The starting design was a 68-residue minibinder that laid two helices against its target, a bacterial HTH arsR-type domain-containing protein. The structures and binding outcomes we will follow all came from computation, with nothing measured.

Here is the target: MDTLQTIKALSNESRFKILEWLKHPEVHFDPQDHMPSKCDFQGGICVGSISEKTGLAQSVVSGYLVKLQKAGLLESHRAGQWTYYRRNEEGIQRFIEQLKEEL

And here is the starting binder: MSRRKRRLAEGLERELREQQRALRAREEARRAAAGGGEEEREELELEISDLRFGISMLRKLLALIAAA

In silico complex, binder last:
Amino acid sequence: MDTLQTIKALSNESRFKILEWLKHPEVHFDPQDHMPSKCDFQGGICVGSISEKTGLAQSVVSGYLVKLQKAGLLESHRAGQWTYYRRNEEGIQRFIEQLKEEL
Amino acid sequence: MSRRKRRLAEGLERELREQQRALRAREEARRAAAGGGEEEREELELEISDLRFGISMLRKLLALIAAA
């Protein structure tokens, strides 16, 4: 994982907030915003709901989510026409370990 | 300073300059939109806030690297 790429992904307040909100999706999002319980992607929130919470256009937020995913901080799952995102806890842990080594 | 740490610092400096440039452009757009619609102004304020946060974070990381 590229430490610089991940830092760049986090150097934006809205992207940082998205990561924080997804740590406790049951607090920040309504049940209808969540991935259906039948799917094995617990904690996943659809793109539209994340966009509404940020107050930014969905096209902007979609790009933010892709950037966070490419940095290894989020993972996604497509169910029908909807894309859901949740935290990639393994990726986040790796980043933390890399920061300890490089800073 | 190690070679990996130097490369990281150079990359962070490039990103800092990019965000500073983007912030100046957004601040100019805000001035130009002073009589504009509320939604446009609110979106600009969010973008400015995003950039100020990022600039602050990058500066702190660069300071940590320089102190090491």

On the binder's first helix, L8 and L12 covered the target's L4, with L12 also reaching I7. Binder R4 formed a salt bridge with target E102, E15 lay against target K8, and Q19 hydrogen-bonded to target S11. On the second helix, F53, M57, L58 and L61 followed the target's surface from I7 to F16. Binder S49 and D50 hydrogen-bonded to target E13 and S14, respectively, while L46 met target G55 and L56, and I65 met target L103.

Each step changed the baseline, meaning the best design up to that point.

## Step 1: position 54

Replacing G with L at position 54 brought a large predicted decline in affinity. This glycine on the binder's second helix had only grazed target S11 and N12, and with leucine there, the complex could not be modelled reliably. Glycine has no side chain, so it probably allowed a close approach that leucine obstructed. The starting design remained the baseline.

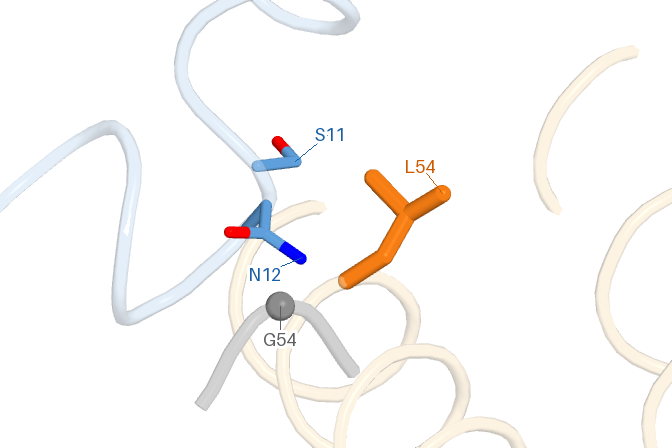
G to L at position 54 beside target S11 and N12, with the old side chain gray, the new one orange and the target's residues blue. Throughout, dashed lines are the polar contacts of just the one model drawn; only those that persist from model to model count as bonds in the text.

## Step 2: positions 12 and 46

When L to Y at position 12 and L to A at position 46 were applied, predicted binding went down sharply. Binder L12 had covered target L4 and I7, and L46 had met target G55 and L56. No dependable complex emerged. Tyrosine may have crowded one patch, or alanine left the other bare, but we cannot separate the two. Both were dropped.

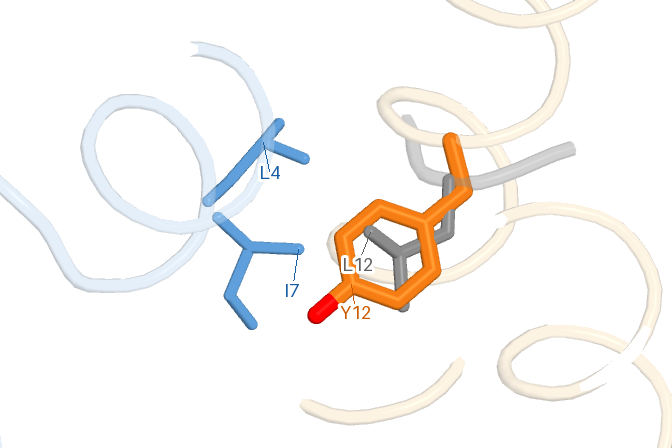
L to Y at position 12, shown with target L4 and I7.

## Step 3: position 5

Under K to Y at position 5, modelled affinity fell steeply. The lysine, early in the first helix, had only brushed target E102 and L103, yet the variant had no trustworthy placement. Such light contacts do little to explain that, though a rigid ring may have fitted poorly where a flexible chain could bend away. Lysine stayed.

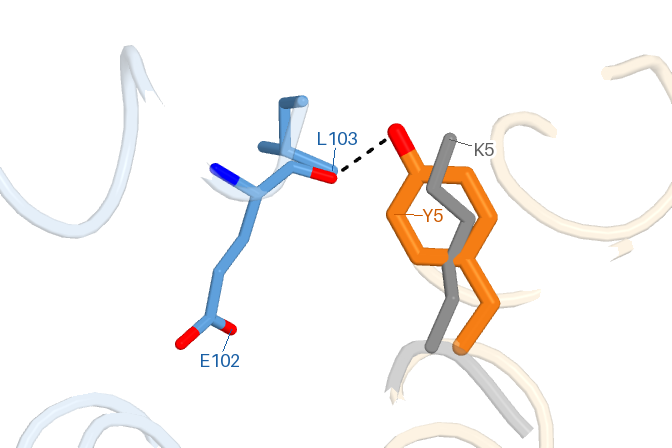
K to Y at position 5, shown with target E102 and L103.

## Step 4: positions 12 and 49

For L to V at position 12 with S to W at position 49, the prediction was a large decline. The binder could no longer be placed with confidence. Valine might have been too short to reach target L4 and I7, while tryptophan put a bulky ring where serine had hydrogen-bonded to target E13. Either could have been responsible, and neither was kept.

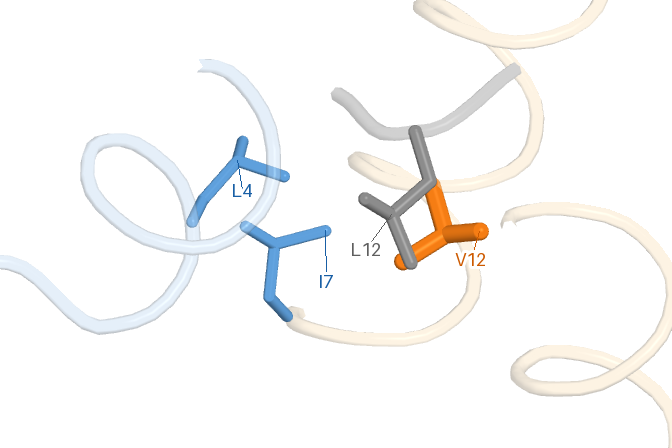
L to V at position 12, shown with target L4 and I7.

## Step 5: position 8

With L to M at position 8, predicted binding went down. Leucine had rested against target L4, and methionine touched both L4 and T3. The wider reach therefore brought no benefit. Perhaps compact, branched leucine fitted this patch better than a longer, more flexible chain. The baseline kept L8.

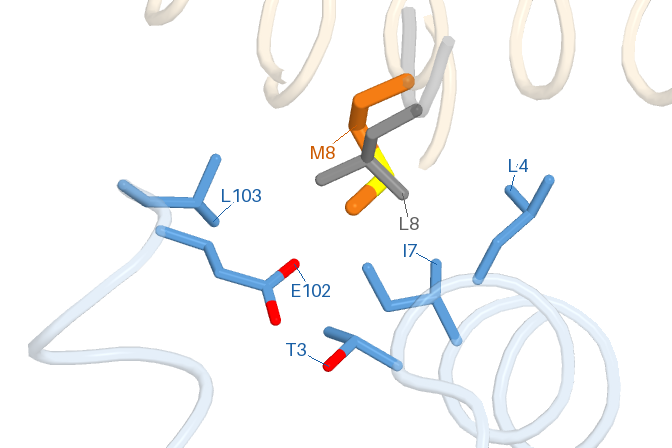
L to M at position 8, shown with target T3, L4, I7, E102 and L103.

## Step 6: positions 43 and 53

Under E to D at position 43 and F to Y at position 53, computed affinity dropped a long way. Binder E43 had skimmed target L56 and A57, whereas F53 had nestled against target N12, E13 and F16. The pair yielded no reliable complex. Tyrosine's hydroxyl may have lacked room or a partner, though the shorter acid could also have contributed. Both were discarded.

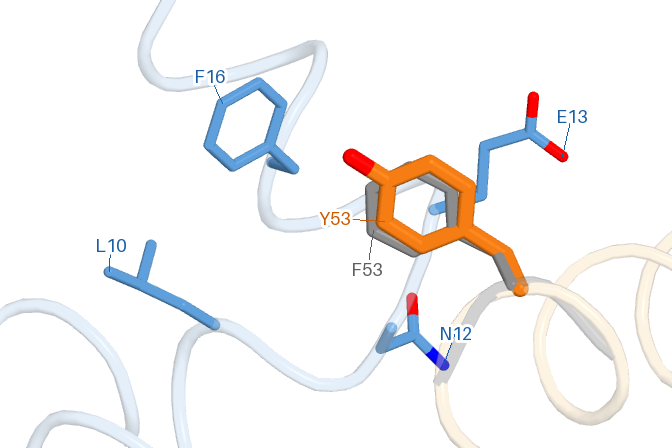
F to Y at position 53, shown with target L10, N12, E13 and F16.

## Step 7: positions 8 and 58

The forecast for L to R at position 8 with L to A at position 58 was a severe loss of affinity. These binder leucines had lain against target L4 and S11, respectively, and without them the binding arrangement became uncertain. Putting a charge beside a hydrophobic patch could have hurt, as could shrinking the side chain over S11. Both leucines stayed.

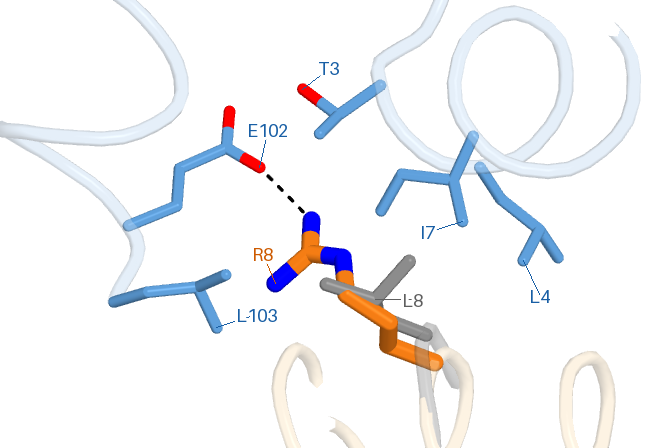
L to R at position 8, shown with target T3, L4, I7, E102 and L103.

## Step 8: position 65

When I to V at position 65 was applied, expected binding weakened. Near the end of the binder's second helix, both side chains touched target L103. Valine is one carbon smaller, so it probably covered that leucine less fully. Isoleucine was retained.

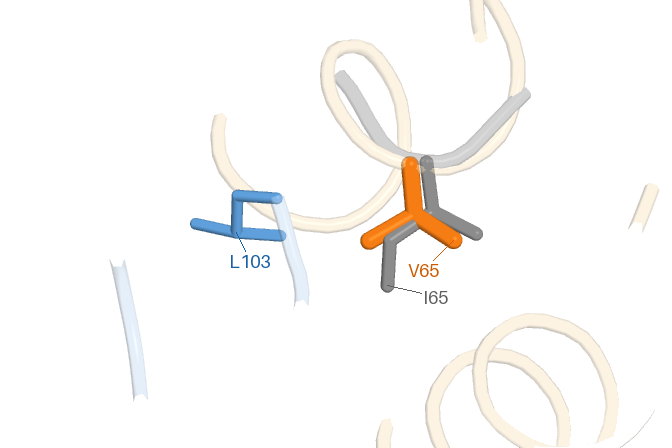
I to V at position 65, shown with target L103.

## Step 9: positions 19 and 49

Under Q to H at position 19 and S to R at position 49, predicted affinity went up. Histidine preserved glutamine's hydrogen bonding to target S11, backbone included. Arginine gave up serine's hydrogen bond to target E13 and only grazed it, although its positive charge may have suited that acidic neighbour. Elsewhere, binder E15 gained a salt bridge with target K8, and binder L46 lost contact with target G55. We cannot credit either replacement alone, and both entered the new baseline.

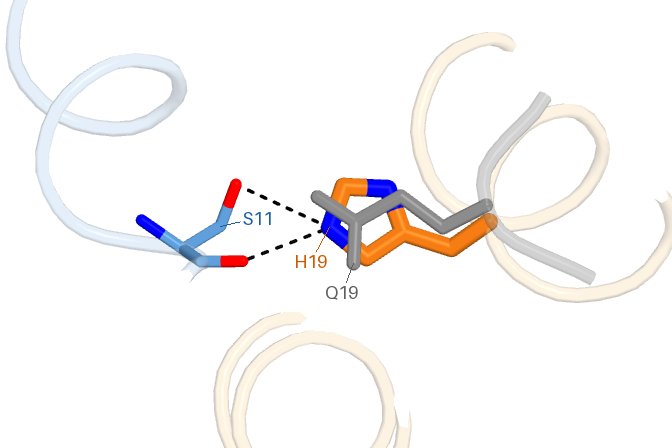
Q to H at position 19, shown with target S11.

## Step 10: position 12

For L to R at position 12, the modelled result was a large decline from that new baseline. Leucine had covered target L4 and I7, and arginine left no credible complex. With tyrosine and valine also appearing in poor designs, this hydrophobic patch seemed to need both leucine's shape and its nonpolar character. L12 stayed.

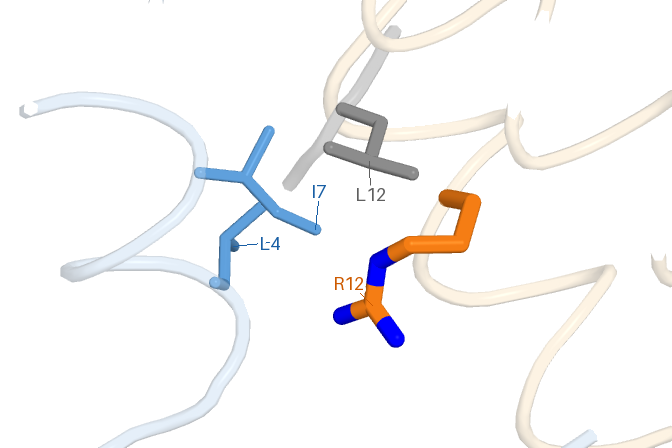
L to R at position 12, shown with target L4 and I7.

## Step 11: positions 4 and 8

With R to H at position 4 and L to M at position 8, computed binding went down. In this baseline, binder R4 only brushed target E102, while histidine lay against it and formed a hydrogen bond. Methionine kept leucine's contacts with target T3 and L4 and added E102. These gains do not explain the decline, but methionine had already been unfavourable alone. Neither replacement was carried forward.

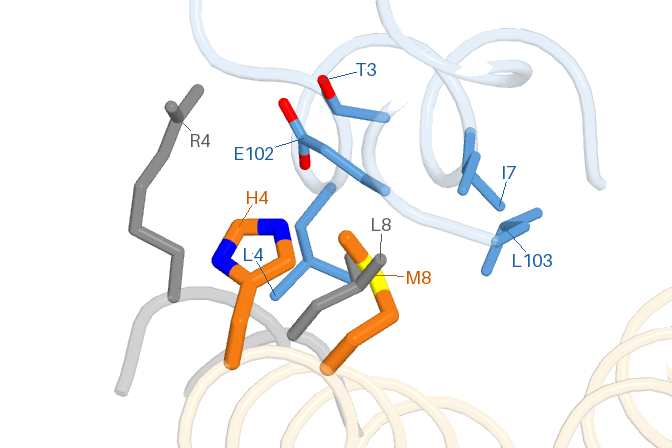
R to H at position 4 and L to M at position 8, shown with target T3, L4, I7, E102 and L103.

## Step 12: position 5

Under K to Q at position 5, predicted affinity held about steady. Glutamine traded lysine's faint contact with target E102 and L103 for a hydrogen bond to the E102 backbone. This edge of the interface apparently accepted another flexible polar chain, in contrast to tyrosine. The baseline kept lysine.

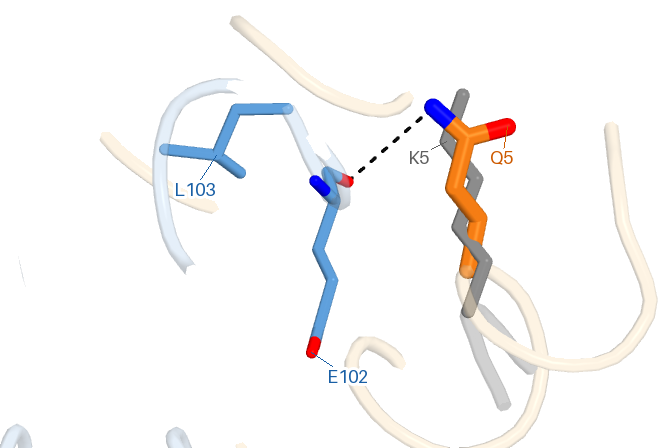
K to Q at position 5, shown with target E102 and L103.

## Step 13: positions 46 and 68

The prediction for L to H at position 46 with A to L at position 68 was a decline. Histidine still met target L56, and the binder's terminal residue still only skimmed target L103. Binder K5 gained contact with L103, including a backbone hydrogen bond, while binder D50 gained a hydrogen bond to target N12 but fitted less closely against S14. These mixed shifts gave no clear cause, and both replacements were dropped.

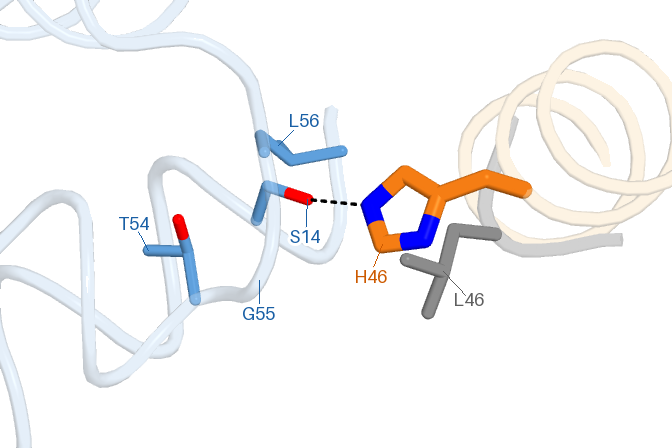
L to H at position 46, shown with target S14, T54, G55 and L56.

## Step 14: position 49

When R to W at position 49 was applied, modelled binding fell drastically. Arginine had made little contact with target E13, yet tryptophan left the binder without a convincing placement. Since both serine and arginine had been accommodated, a broad, rigid ring probably suited this polar spot badly. R49 remained.

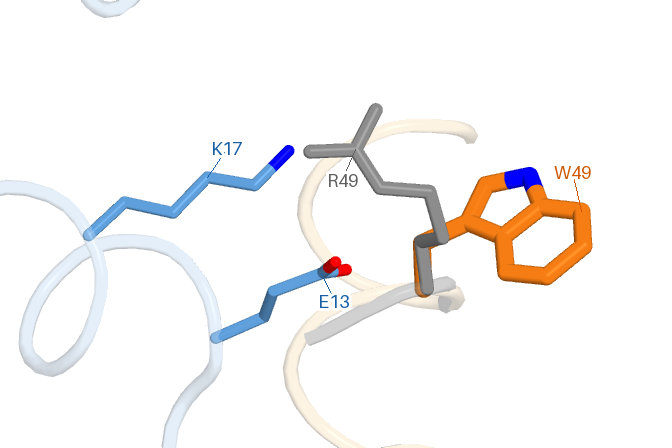
R to W at position 49, shown with target E13 and K17.

## Step 15: positions 50 and 68

Under D to L at position 50 and A to I at position 68, expected affinity went far down. Despite the like charge of target E13 nearby, binder D50 had fitted against N12, E13 and S14, hydrogen-bonding to the S14 side chain and backbone. A68 had only brushed target L103. No reliable complex was found. Leucine cannot make those hydrogen bonds, a plausible cause, though isoleucine's part was unresolved. Neither was kept.

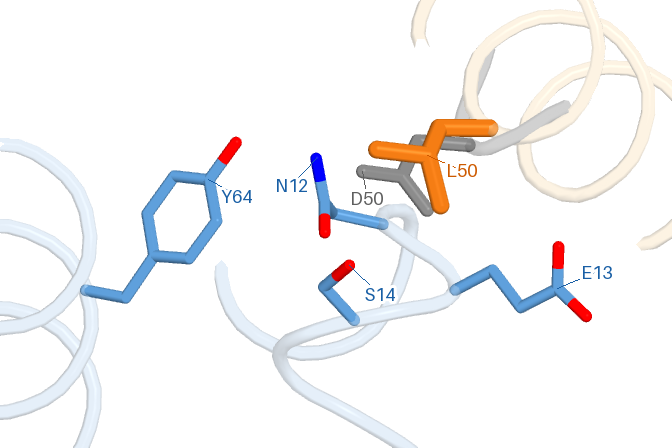
D to L at position 50, shown with target N12, E13, S14 and Y64.

## Step 16: position 56

For S to A at position 56, the prediction showed essentially no departure from the baseline. Neither side chain at this position on the binder's second helix made lasting contact with the target, which probably explains the tolerance. Binder K5 settled against target E102 without evident benefit. Serine stayed.

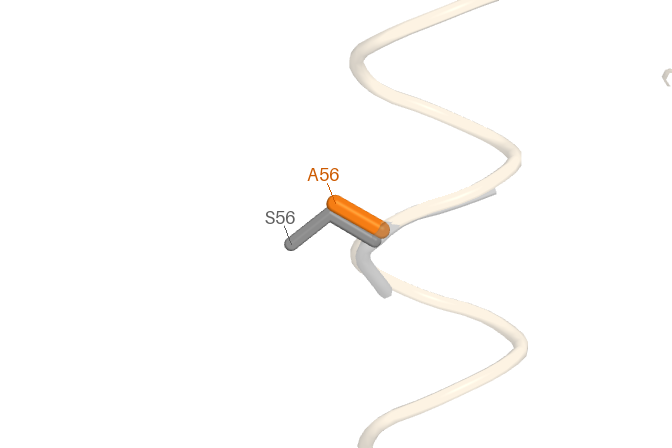
S to A at position 56, with no target residue close enough to be drawn.

## Step 17: positions 11 and 49

With G to A at position 11 and R to Q at position 49, predicted binding dropped heavily. Alanine pressed against target L4, which glycine had only grazed, and binder L8 and L12 both lost their contact with it. The added methyl may have propped the helix away. Glutamine, like arginine, hardly met target E13, but the lost positive charge could also have mattered. Both replacements were set aside.

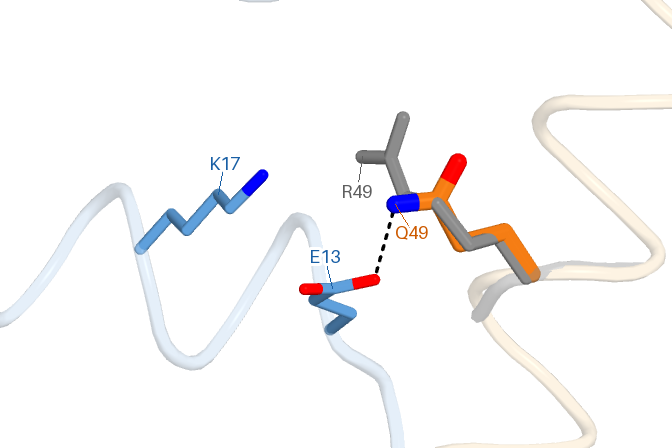
R to Q at position 49, shown with target E13 and K17.

## Step 18: position 46

Under L to Q at position 46, computed affinity went up. Glutamine kept the contact with target L56 and added a hydrogen bond to target S14. Binder D50 fitted less closely against S14 but still hydrogen-bonded to it. Glutamine's flexible chain and amide tip seemed to suit this boundary between nonpolar and polar surface, where histidine had not shown that bond. The replacement was kept.

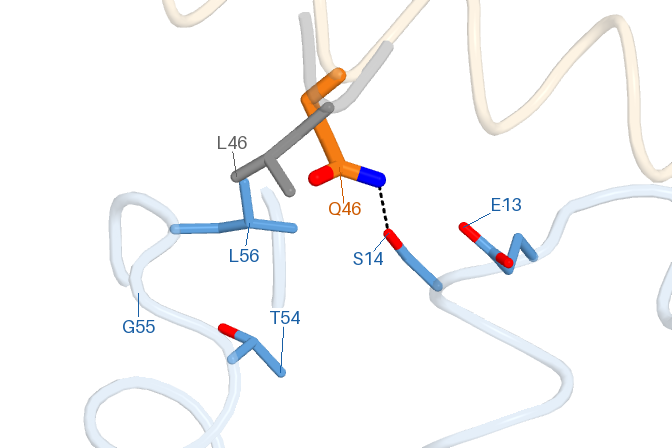
L to Q at position 46, shown with target E13, S14, T54, G55 and L56.

## The resulting design and the target's preferences

The best design thus carried Q to H at position 19, L to Q at position 46 and S to R at position 49. Its interface was modelled with confidence, and its predicted binding was far better than at the start.

Its sequence was: MSRRKRRLAEGLERELREHQRALRAREEARRAAAGGGEEEREELEQEIRDLRFGISMLRKLLALIAAA

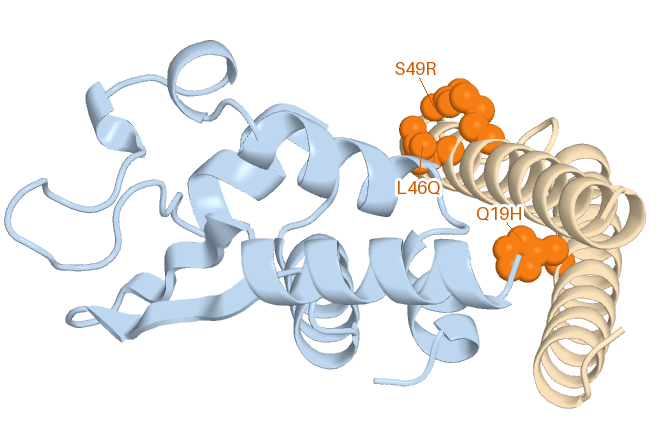
The whole final complex, with the target pale blue, the binder pale orange and the side chains that differ from the start as orange spheres.

The predictions favored well-fitted hydrophobic side chains: binder L8 and L12 over the target's T3, L4 and I7 patch, and I65 against target L103. Binder F53 and M57 lay against target F16, and L61 against I7, although none was varied alone.

Polar partners were favored alongside them: binder H19 for target S11, Q46 and D50 for target S14, and E15 for target K8. Arginine near target E13 belonged to the best design, though its benefit was never separated from that of H19.

The changes to avoid were bulk at binder G54, and possibly G11, large aromatic rings at positions 5 and 49, charge at position 12, methionine at position 8 and a shorter chain at position 65. Extra contacts did not reliably help. What the predictions favored for this target was a close hydrophobic fit, supported by hydrogen bonds to its S11 and S14.